Building an antibody against the charged face of an Lrp/AsnC-family regulator

The target is an Lrp/AsnC-family transcriptional regulator from a Candidatus Bathyarchaeota archaeon. The site poses a problem of charge. Acidic side chains dominate it, yet a lysine sits among them, so a binder must place positive and negative groups close together without mismatching them. Between the charges lie a small greasy patch and a loop whose exposed backbone can pair with an antibody loop.

Target sequence: MLSYVLLKVKPGYDRKVLQELSELTQVKEAETVYGEYDLIVKVDIETLDDLDDFVFNTLRKIAGIEKTTTLLTSEILGEETDVTK

Starting antibody, heavy and light variable domains: VH: DVQLQESGPSLVKPSQTLSLTCSVTGDSITNDYWSWIRKFPGNRLEYMGYVNESGKTRYNPSLKSRISITRDTSKNQYYLDLNSVTTEDTATYYCANRRLDYWGQGTLVTVSA VL: DIVLTQSPATLSVTPGNSVSLSCRASQSITKNLHWYQQKSHESPRLLIKFASRLESGIPSRFSGSGSGTDFTLSINSVETEDFGMYFCQQSLYRPLTFGGGTKLEIK

Structure prediction before any mutation:
């Protein structure tokens, strides 16, 4: 199950948070973004319960993270729709 | 019902490349991550790396300069190449899926002169 | 890398008795700890995922507990088919790592 977590981080913590995210097996990608949030993190976790556990017990324990917002992907949009073909 | 089967030589000489094939049946290799794991004499297990559903790879840093994992989606196979082997690379090699709940039977590869 | 330390290295038991196997992680892995059984000449078999979730088809005499750094695999009333190697494996941090194993043997 693919999901996205938006992160707001303390000023000066972006690089440190990205480095810690790179060590986590559940994290497929992480990028800096502009706007209300500072980072977008793509995660691959089997169940909603495990995703909730990961957010609370792993992500929110990383120093420098102030806020997390979880976005779930739709299974309808997760079907094969290759726009590059 | 996913099944994995390793194949390749059982004996490789030092400095050569160890090359193995994993044949997958019961699912398309584009639907999961596919891993290589090895078990040394003395029962130490080491996760070697994977190829994911889009063909991207990630390797154990201890092997990064020597390892290559590739795939052929038309044959539903993925491959291990380990370069410049030494006797310390003697191990039983397993292929497995991402969750490590489907494993091949394992193949012993001996590196000796 | 996350080091998983299993103890004891060898455990001798008479069938019918109960045993516990220990796995200790070098830092917290929350519940991202999995248990495997490997009998002679077989591939590893997943027993327990996420510390305590019994895999389908595994007998209920197997159970797991723990979180953070300390984990236990319990086998209630060991049967002769249970003898072999037991490994723990962590899945929170890259690279995936395994414990050194506990050999369960007949007393």
């Amino acid at each position: 199950m693919l999901s996205y977590v938006l992160l707001k981080v303390k000023p000066g913590y972006d690089r440190k948070v990205l480095q810690e995210l790179s060590e986590l097996t559940q994290v497929k990608e992480a990028e800096t973004v502009y706007g209300e949030y500072d980072l977008i993190v793509k995660v691959d976790i089997e169940t909603l319960d495990d995703l909730d556990d990961f957010v609370f017990n792993t992500l929110r324990k990383i120093a420098g993270i102030e806020k997390t917002t979880t976005l779930l992907t739709s299974e309808i949009l997760g079907e094969e729709t290759d726009v590059t073909k | 019902d996913v099944q994995l089967q390793e194949s390749g030589p059982s004996l490789v000489k030092p400095s050569q490349t160890l090359s193995l094939t994993c044949s997958v049946t019961g699912d398309s290799i584009t639907n999961d991550y596919w891993s290589w794991i090895r078990k040394f004499p003395g029962n130490r297990l080491e996760y070697m790396g994977y190829v994911n559903e889009s063909g991207k790879t990630r390797y154990n840093p201890s092997l990064k300069s020597r390892i290559s994992i590739t795939r052929d989606t038309s044959k539903n196979q993925y491959y291990l190449d380990l370069n410049s082997v030494t006797t310390e690379d003697t191990a039983t090699y397993y292929c497995a899926n991402r969750r490590l709940d489907y494993w091949g039977q394992g193949t012993l590869v001996t590196v000796s002169a | 890398d996350i080091v998983l330390t299993q103890s004891p290295a060898t455990l001798s038991v008479t069938p019918g008795n109960s045993v516990s196997l220990s796995c200790r992680a070098s830092q917290s892995i929350t519940k991202n700890l999995h248990w495997y059984q490997q009998k002679s000449h077989e591939s590893p078999r997943l027993l327990i995922k996420f510390a305590s979730r019994l895999e389908s088809g595994i007998p209920s005499r197997f159970s797991g507990s723990g979180s953070g750094t300390d984990f236990t695999l319990s086998i209630n009333s060991v049967e002769t088919e249970d003898f072999g190697m037991y490994f723990c494996q962590q899945s929170l941090y890259r690279p995936l790592t395994f414990g050194g194993g506990t050999k369960l043997e007949i007393k």

Residues are numbered sequentially along each chain. The structures and all the effects on binding described here were computed, by a model that predicts the complex and rates its interface; nothing was measured.

In the starting model, heavy-chain Tyr33 and Glu53 met the target's Lys28, while heavy-chain Arg98 paired with Asp44. Light-chain Arg53 paired with Asp50, and light-chain residues 91 to 94 lay along target residues 22 to 25. This was the first current lead.

Heavy-chain Y33E, when placed in the current lead, was predicted to shift binding to the target favorably, and it was carried forward. Tyr33 had hydrogen-bonded to the target's Lys28; Glu33 formed a salt bridge with it instead. The likely reason is that a negative charge answers a lysine better than a neutral hydroxyl does. Nearby, heavy-chain Arg99 replaced Arg98 as the partner of Asp44.

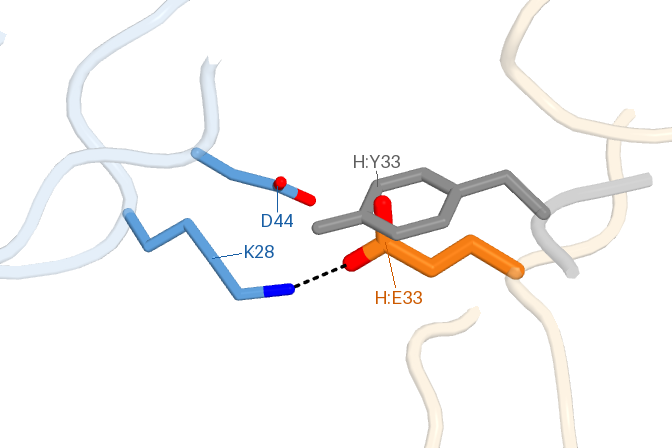
Heavy-chain Y33E beside the target's Lys28 and Asp44, with the old side chain gray, the new one orange and the target's residues blue. Here and below, any dashes link polar atoms that lie close in one sampled model; a bond that most other predictions lack is treated as absent in the text.

Should light-chain T30E be made, the prediction was that recognition of the target would deteriorate badly, so the current lead stayed. Thr30 had only grazed Asp53, Asn57 and Thr58. Glu30 packed against Asn57 and hydrogen-bonded to Thr58, which looks like a gain. A possible cost is the extra negative charge in a neighborhood that already holds the target's Asp53.

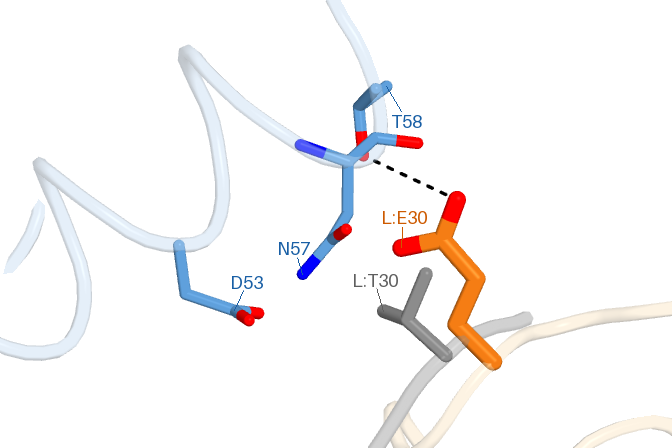
Light-chain T30E with the target's Asp53, Asn57 and Thr58.

The complex formed by the target and the mutant bearing heavy-chain R98S with light-chain R94G/L96Y was likely far looser than with the current lead, which was kept. Arg94 had hydrogen-bonded to the backbone of Ser22, Leu24 and Val27 and packed on Glu23 and Thr25; Gly94 kept only a backbone pairing with Glu23. Tyr96 packed on Thr25, but Ser98 touched nothing steadily and heavy-chain Glu53 lost Lys28. Glycine's missing side chain probably contributed, though the three substitutions cannot be separated.

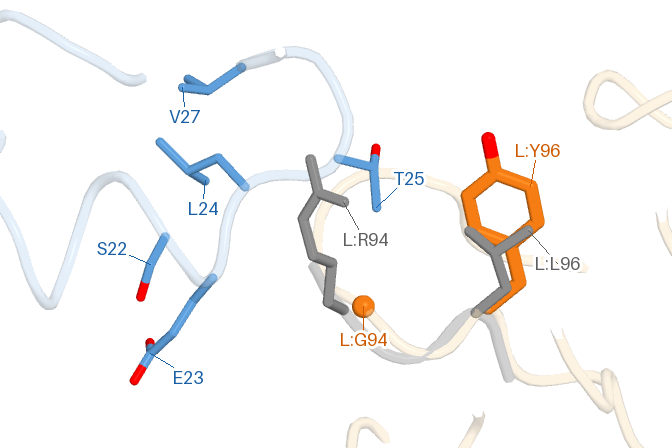
Light-chain R94G/L96Y with the target's Ser22, Glu23, Leu24, Thr25 and Val27.

It was through heavy-chain R98I with light-chain S91R/L92M that the binder was modified next, and its predicted affinity for the target fell sharply; none of the three was kept. Arg91 preserved the backbone hydrogen bond to Thr25, and Met92 still packed on Leu24, adding Thr58. Ile98 made no steady contact, however, and heavy-chain Arg99 lost its salt bridge with Asp44. That unanswered acid is a plausible part of the cost.

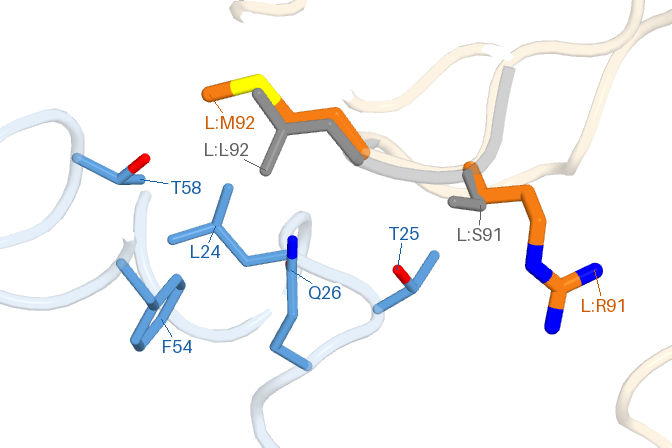
Light-chain S91R/L92M with the target's Leu24, Thr25, Gln26, Phe54 and Thr58.

Light-chain R53K, when placed in the current lead, was predicted to shift binding to the target unfavorably, and it was dropped. Lys53 held the same salt bridge with Asp50 that Arg53 had made, and heavy-chain Arg99 even gained one with Glu46. The contacts do not explain the result.

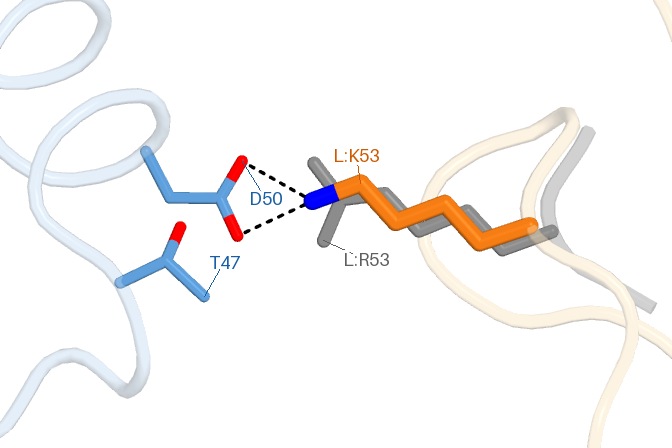
Light-chain R53K with the target's Thr47 and Asp50.

Should light-chain R94H be made, recognition of the target was predicted to improve, and this mutant became the current lead. His94 gave up Arg94's side-chain hydrogen bonds to the target's backbone but kept the backbone pairing with Glu23 and the packing on Glu23 and Thr25. Perhaps the smaller side chain left room for heavy-chain Arg58, which now hydrogen-bonded to the backbone of Ser22. Heavy-chain Arg99 also reached Glu46.

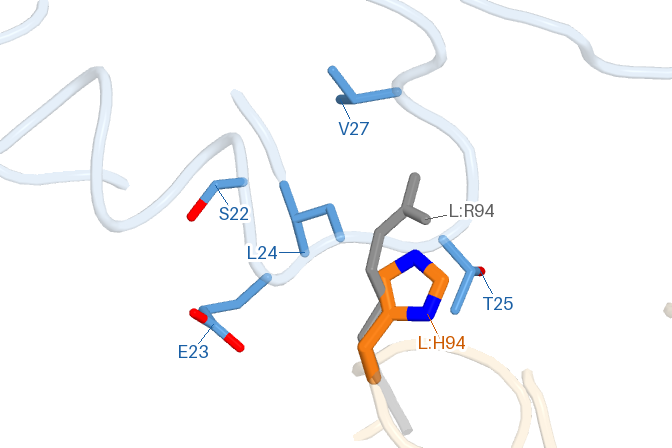
Light-chain R94H with the target's Ser22, Glu23, Leu24, Thr25 and Val27.

The complex formed by the target and the mutant bearing heavy-chain R98S/R99F with light-chain H94K was likely far looser than with the current lead, which remained in place. Arg99 had bridged both Asp44 and Glu46, whereas Phe99 only brushed Glu46. An uncharged ring cannot pair with those acids, a likely part of the loss. Lys94 kept the contacts of His94, Ser98 made none that lasted, and light-chain Tyr93 no longer packed on Glu23.

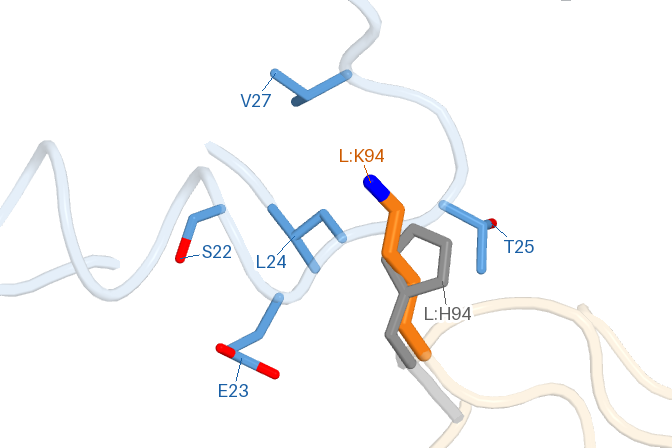
Light-chain H94K with the target's Ser22, Glu23, Leu24, Thr25 and Val27.

It was through heavy-chain R99K that the binder was modified next, and its predicted affinity for the target held steady; the current lead was unchanged. Lys99 kept the salt bridge with Asp44 but not the one with Glu46. Retaining the positive charge opposite Asp44 was probably what mattered most here.

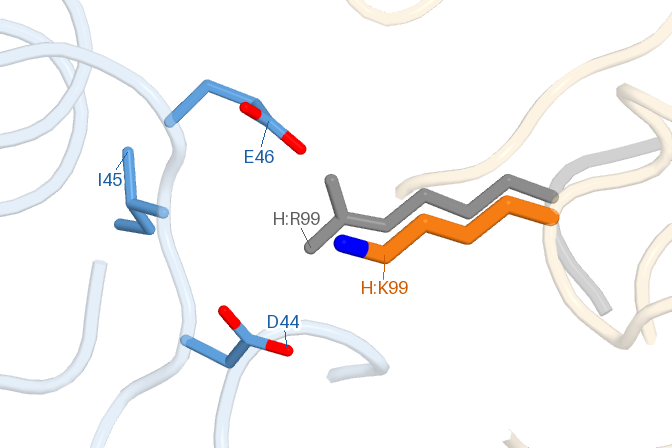
Heavy-chain R99K with the target's Asp44, Ile45 and Glu46.

Heavy-chain R98G with light-chain T30L/L92F, when placed in the current lead, was predicted to shift binding to the target strongly and unfavorably, so all three were discarded. Phe92 spread over Leu24, Gln26, Phe54 and Thr58, and light-chain Lys49 and Arg53 both gained salt bridges with Glu46. Against that, Leu30 lost its packing on Asn57 and Gly98 made no steady contact. The contacts alone do not account for so large a drop.

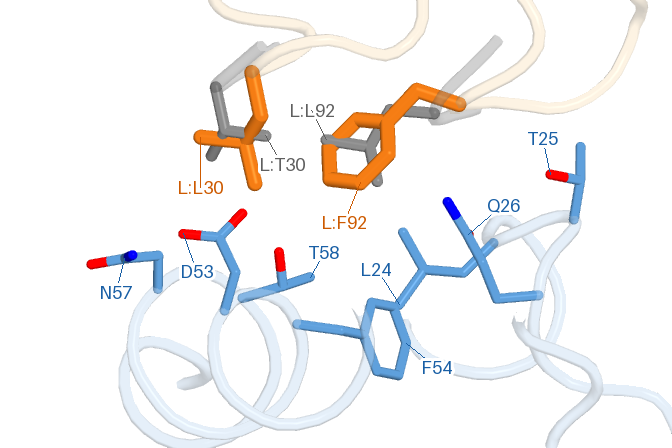
Light-chain T30L/L92F with the target's Leu24, Thr25, Gln26, Asp53, Phe54, Asn57 and Thr58.

Should heavy-chain R99K be made together with light-chain T30E/N32Y, recognition of the target was predicted to improve, and the trio was carried forward. Lys99 held Asp44, Glu30 hydrogen-bonded to Thr58 and Tyr32 packed on Gln26, where Asn32 had hydrogen-bonded. Glu30 sat close to Asp53, a clash of like charges, but light-chain Lys31 now bridged Asp53 and may have offset it. Light-chain Lys49 also paired with Glu46. R99K had been neutral alone and T30E harmful alone in an earlier lead, so the gain belongs to the combination.

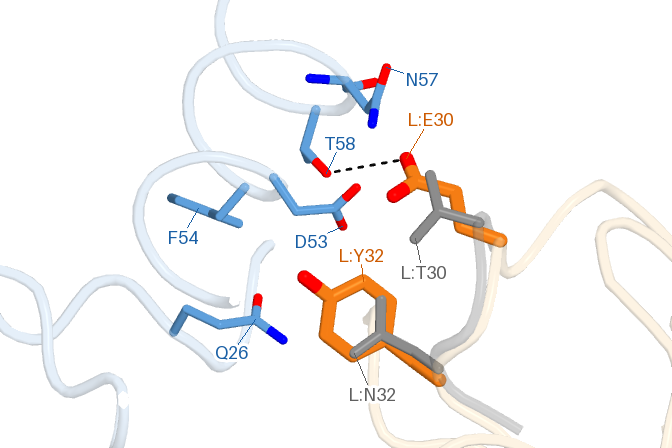
Light-chain T30E/N32Y with the target's Gln26, Asp53, Phe54, Asn57 and Thr58.

The complex formed by the target and the mutant bearing heavy-chain R98D was likely looser than with the current lead, and the substitution was not kept. Arg98 had merely skimmed Thr25, and Asp98 merely skimmed Lys28, while heavy-chain Glu53 lost its salt bridge with that lysine. Exchanging a positive charge for a negative one probably suited this mostly acidic surface poorly.

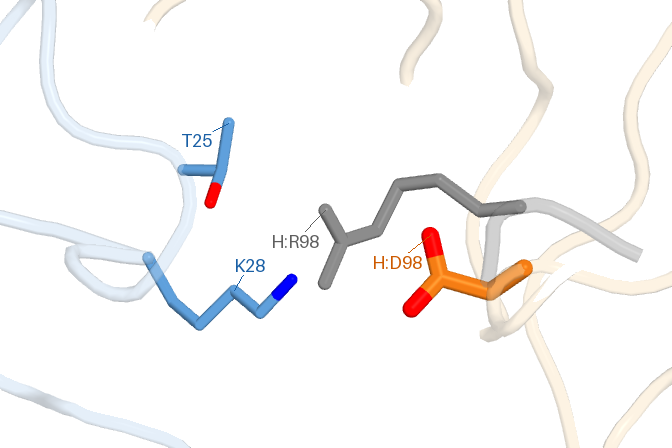
Heavy-chain R98D with the target's Thr25 and Lys28.

It was through light-chain Y32S that the binder was modified next, and its predicted affinity for the target fell sharply; Tyr32 was retained. Ser32 scarcely met Gln26, which Tyr32 had packed against, and neighboring Lys31 lost its salt bridges with Asp50 and Asp53. Serine is probably too small to cover Gln26.

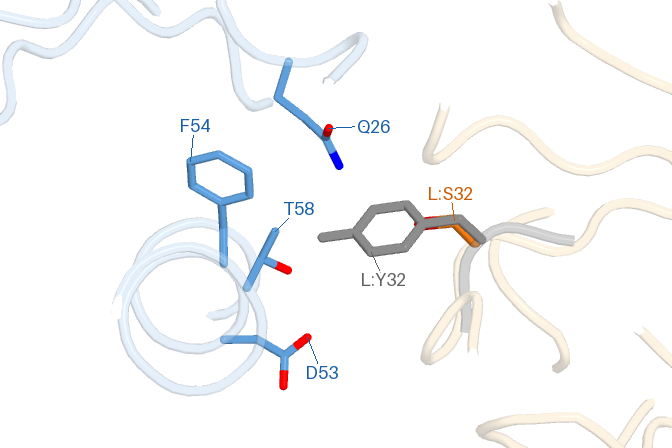
Light-chain Y32S with the target's Gln26, Asp53, Phe54 and Thr58.

Light-chain K49Y, when placed in the current lead, was predicted to shift binding to the target strongly and unfavorably, and it was rejected. Lys49, a framework residue, had formed a salt bridge with Glu46; Tyr49 made no steady contact. The loss of a positive charge facing an acid is the likeliest reason.

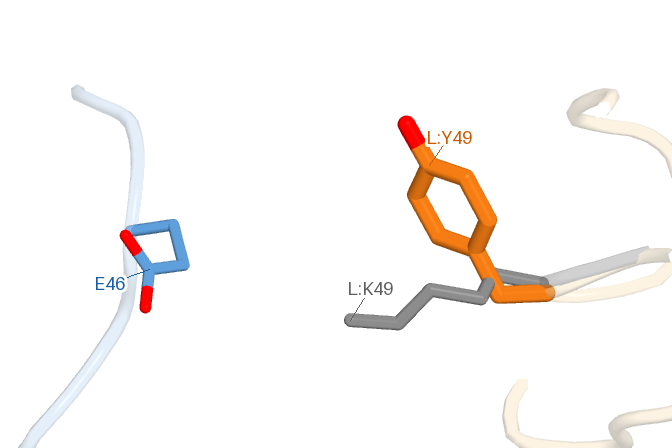
Light-chain K49Y with the target's Glu46.

Should heavy-chain E53G be made with light-chain R53H/Y93R, the prediction was that recognition of the target would deteriorate badly, and the current lead stood. Gly53 gave up Lys28 and His53 gave up Asp50, while light-chain Lys49 lost Glu46. Arg93 gained a salt bridge with Glu20 and still packed on Leu24, but no longer on Glu23. One new charge pair probably could not repay three lost ones.

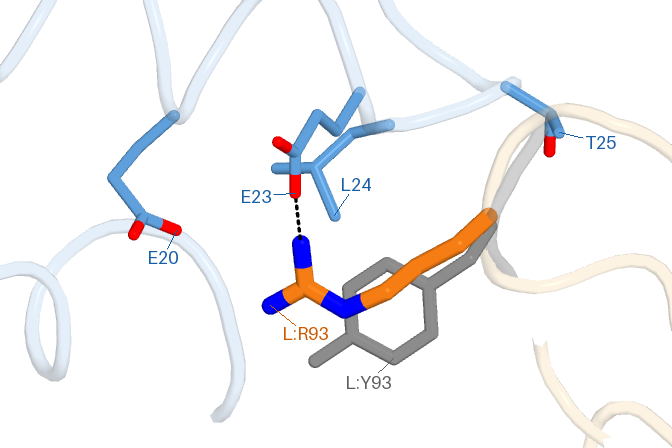
Light-chain Y93R with the target's Glu20, Glu23, Leu24 and Thr25.

The complex formed by the target and the mutant bearing heavy-chain R98L with light-chain E30S/L92Q was likely far looser than with the current lead, so nothing was carried over. Gln92 kept its backbone pairing with Thr25 and hydrogen-bonded to Gln26, but lost the packing on Leu24. Ser30 lost the hydrogen bond to Thr58, and the salt bridges from heavy-chain Glu53 to Lys28 and light-chain Lys31 to Asp53 disappeared. A polar side chain replacing a greasy one against Leu24 may be part of the cause.

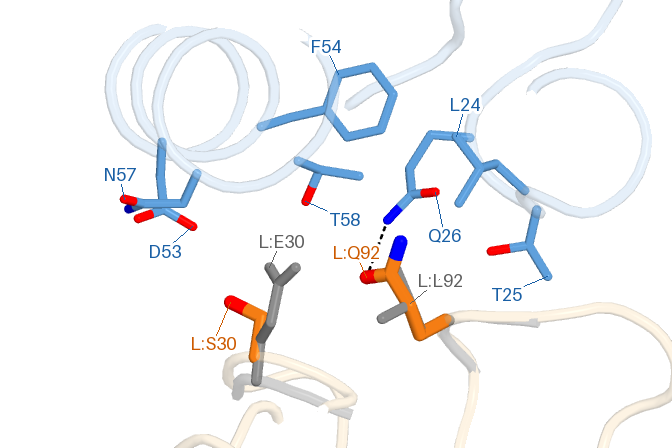
Light-chain E30S/L92Q with the target's Leu24, Thr25, Gln26, Asp53, Phe54, Asn57 and Thr58.

It was through light-chain S91Q that the binder was modified next, and its predicted affinity for the target held steady; Ser91 was kept. The hydrogen bond to Thr25 comes from the backbone of residue 91, so it probably survived because it does not depend on the side chain. The salt bridge from light-chain Lys49 to Glu46 was absent from this model, without a predicted penalty.

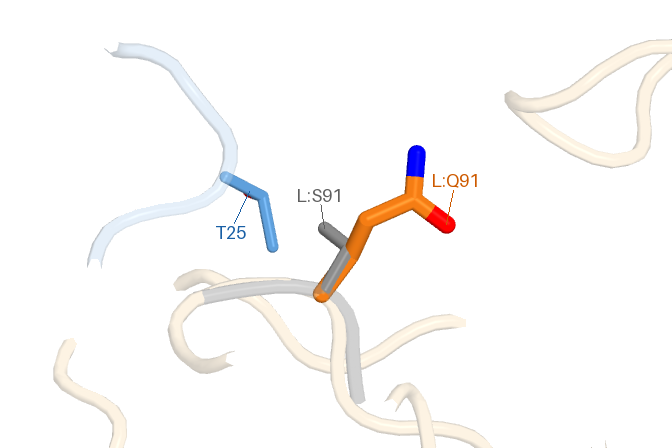
Light-chain S91Q with the target's Thr25.

The overall best design was therefore the mutant carrying heavy-chain Y33E/R99K and light-chain T30E/N32Y/R94H, predicted to bind far better than the starting antibody.

Best design, heavy and light variable domains: VH: DVQLQESGPSLVKPSQTLSLTCSVTGDSITNDEWSWIRKFPGNRLEYMGYVNESGKTRYNPSLKSRISITRDTSKNQYYLDLNSVTTEDTATYYCANRKLDYWGQGTLVTVSA VL: DIVLTQSPATLSVTPGNSVSLSCRASQSIEKYLHWYQQKSHESPRLLIKFASRLESGIPSRFSGSGSGTDFTLSINSVETEDFGMYFCQQSLYHPLTFGGGTKLEIK

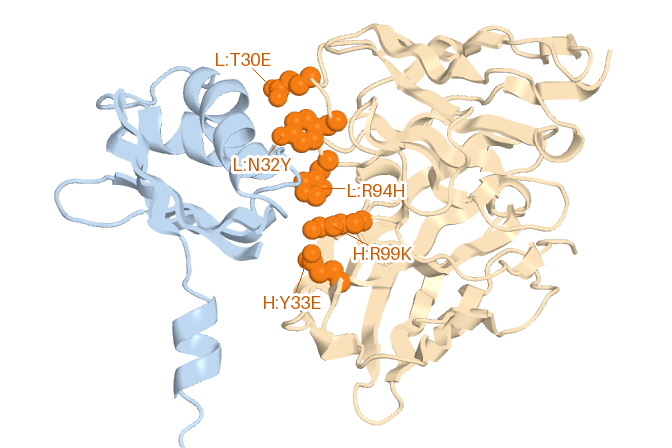
The whole final complex, target pale blue and binder pale orange, with the side chains that differ from the start shown as orange spheres.

What the predictions favor is a binder that matches this site charge for charge. Around the target's Lys28 they favor acids, at heavy-chain 33 and 53. Opposite Asp44 they favor a positive side chain at heavy-chain 99, where arginine and lysine fared alike. Light-chain Lys31, Lys49 and Arg53 answer Asp50, Asp53 and Glu46. Lysine was a poorer choice than arginine at 53, and tyrosine was a poor one at 49, although the Lys49 salt bridge was not present in every model that fared well.

Along the loop, the predictions favor histidine at light-chain 94, leucine at 92 against Leu24, and tyrosine at 93. The evidence for 92 and 93 is weaker, because their replacements came only in groups. Tyrosine at light-chain 32 suits Gln26 far better than serine, while 91 tolerates glutamine because its backbone does the work. Glutamate at light-chain 30 depends on its surroundings: it was harmful alone, yet part of a successful trio.

The main thing to avoid is giving up positive charge near the acids. Heavy-chain Arg98 makes little contact, yet every mutant that replaced it fared worse, though only aspartate was tested there alone. Added contacts are no guarantee either, since several mutants gained them and were still predicted to bind less well.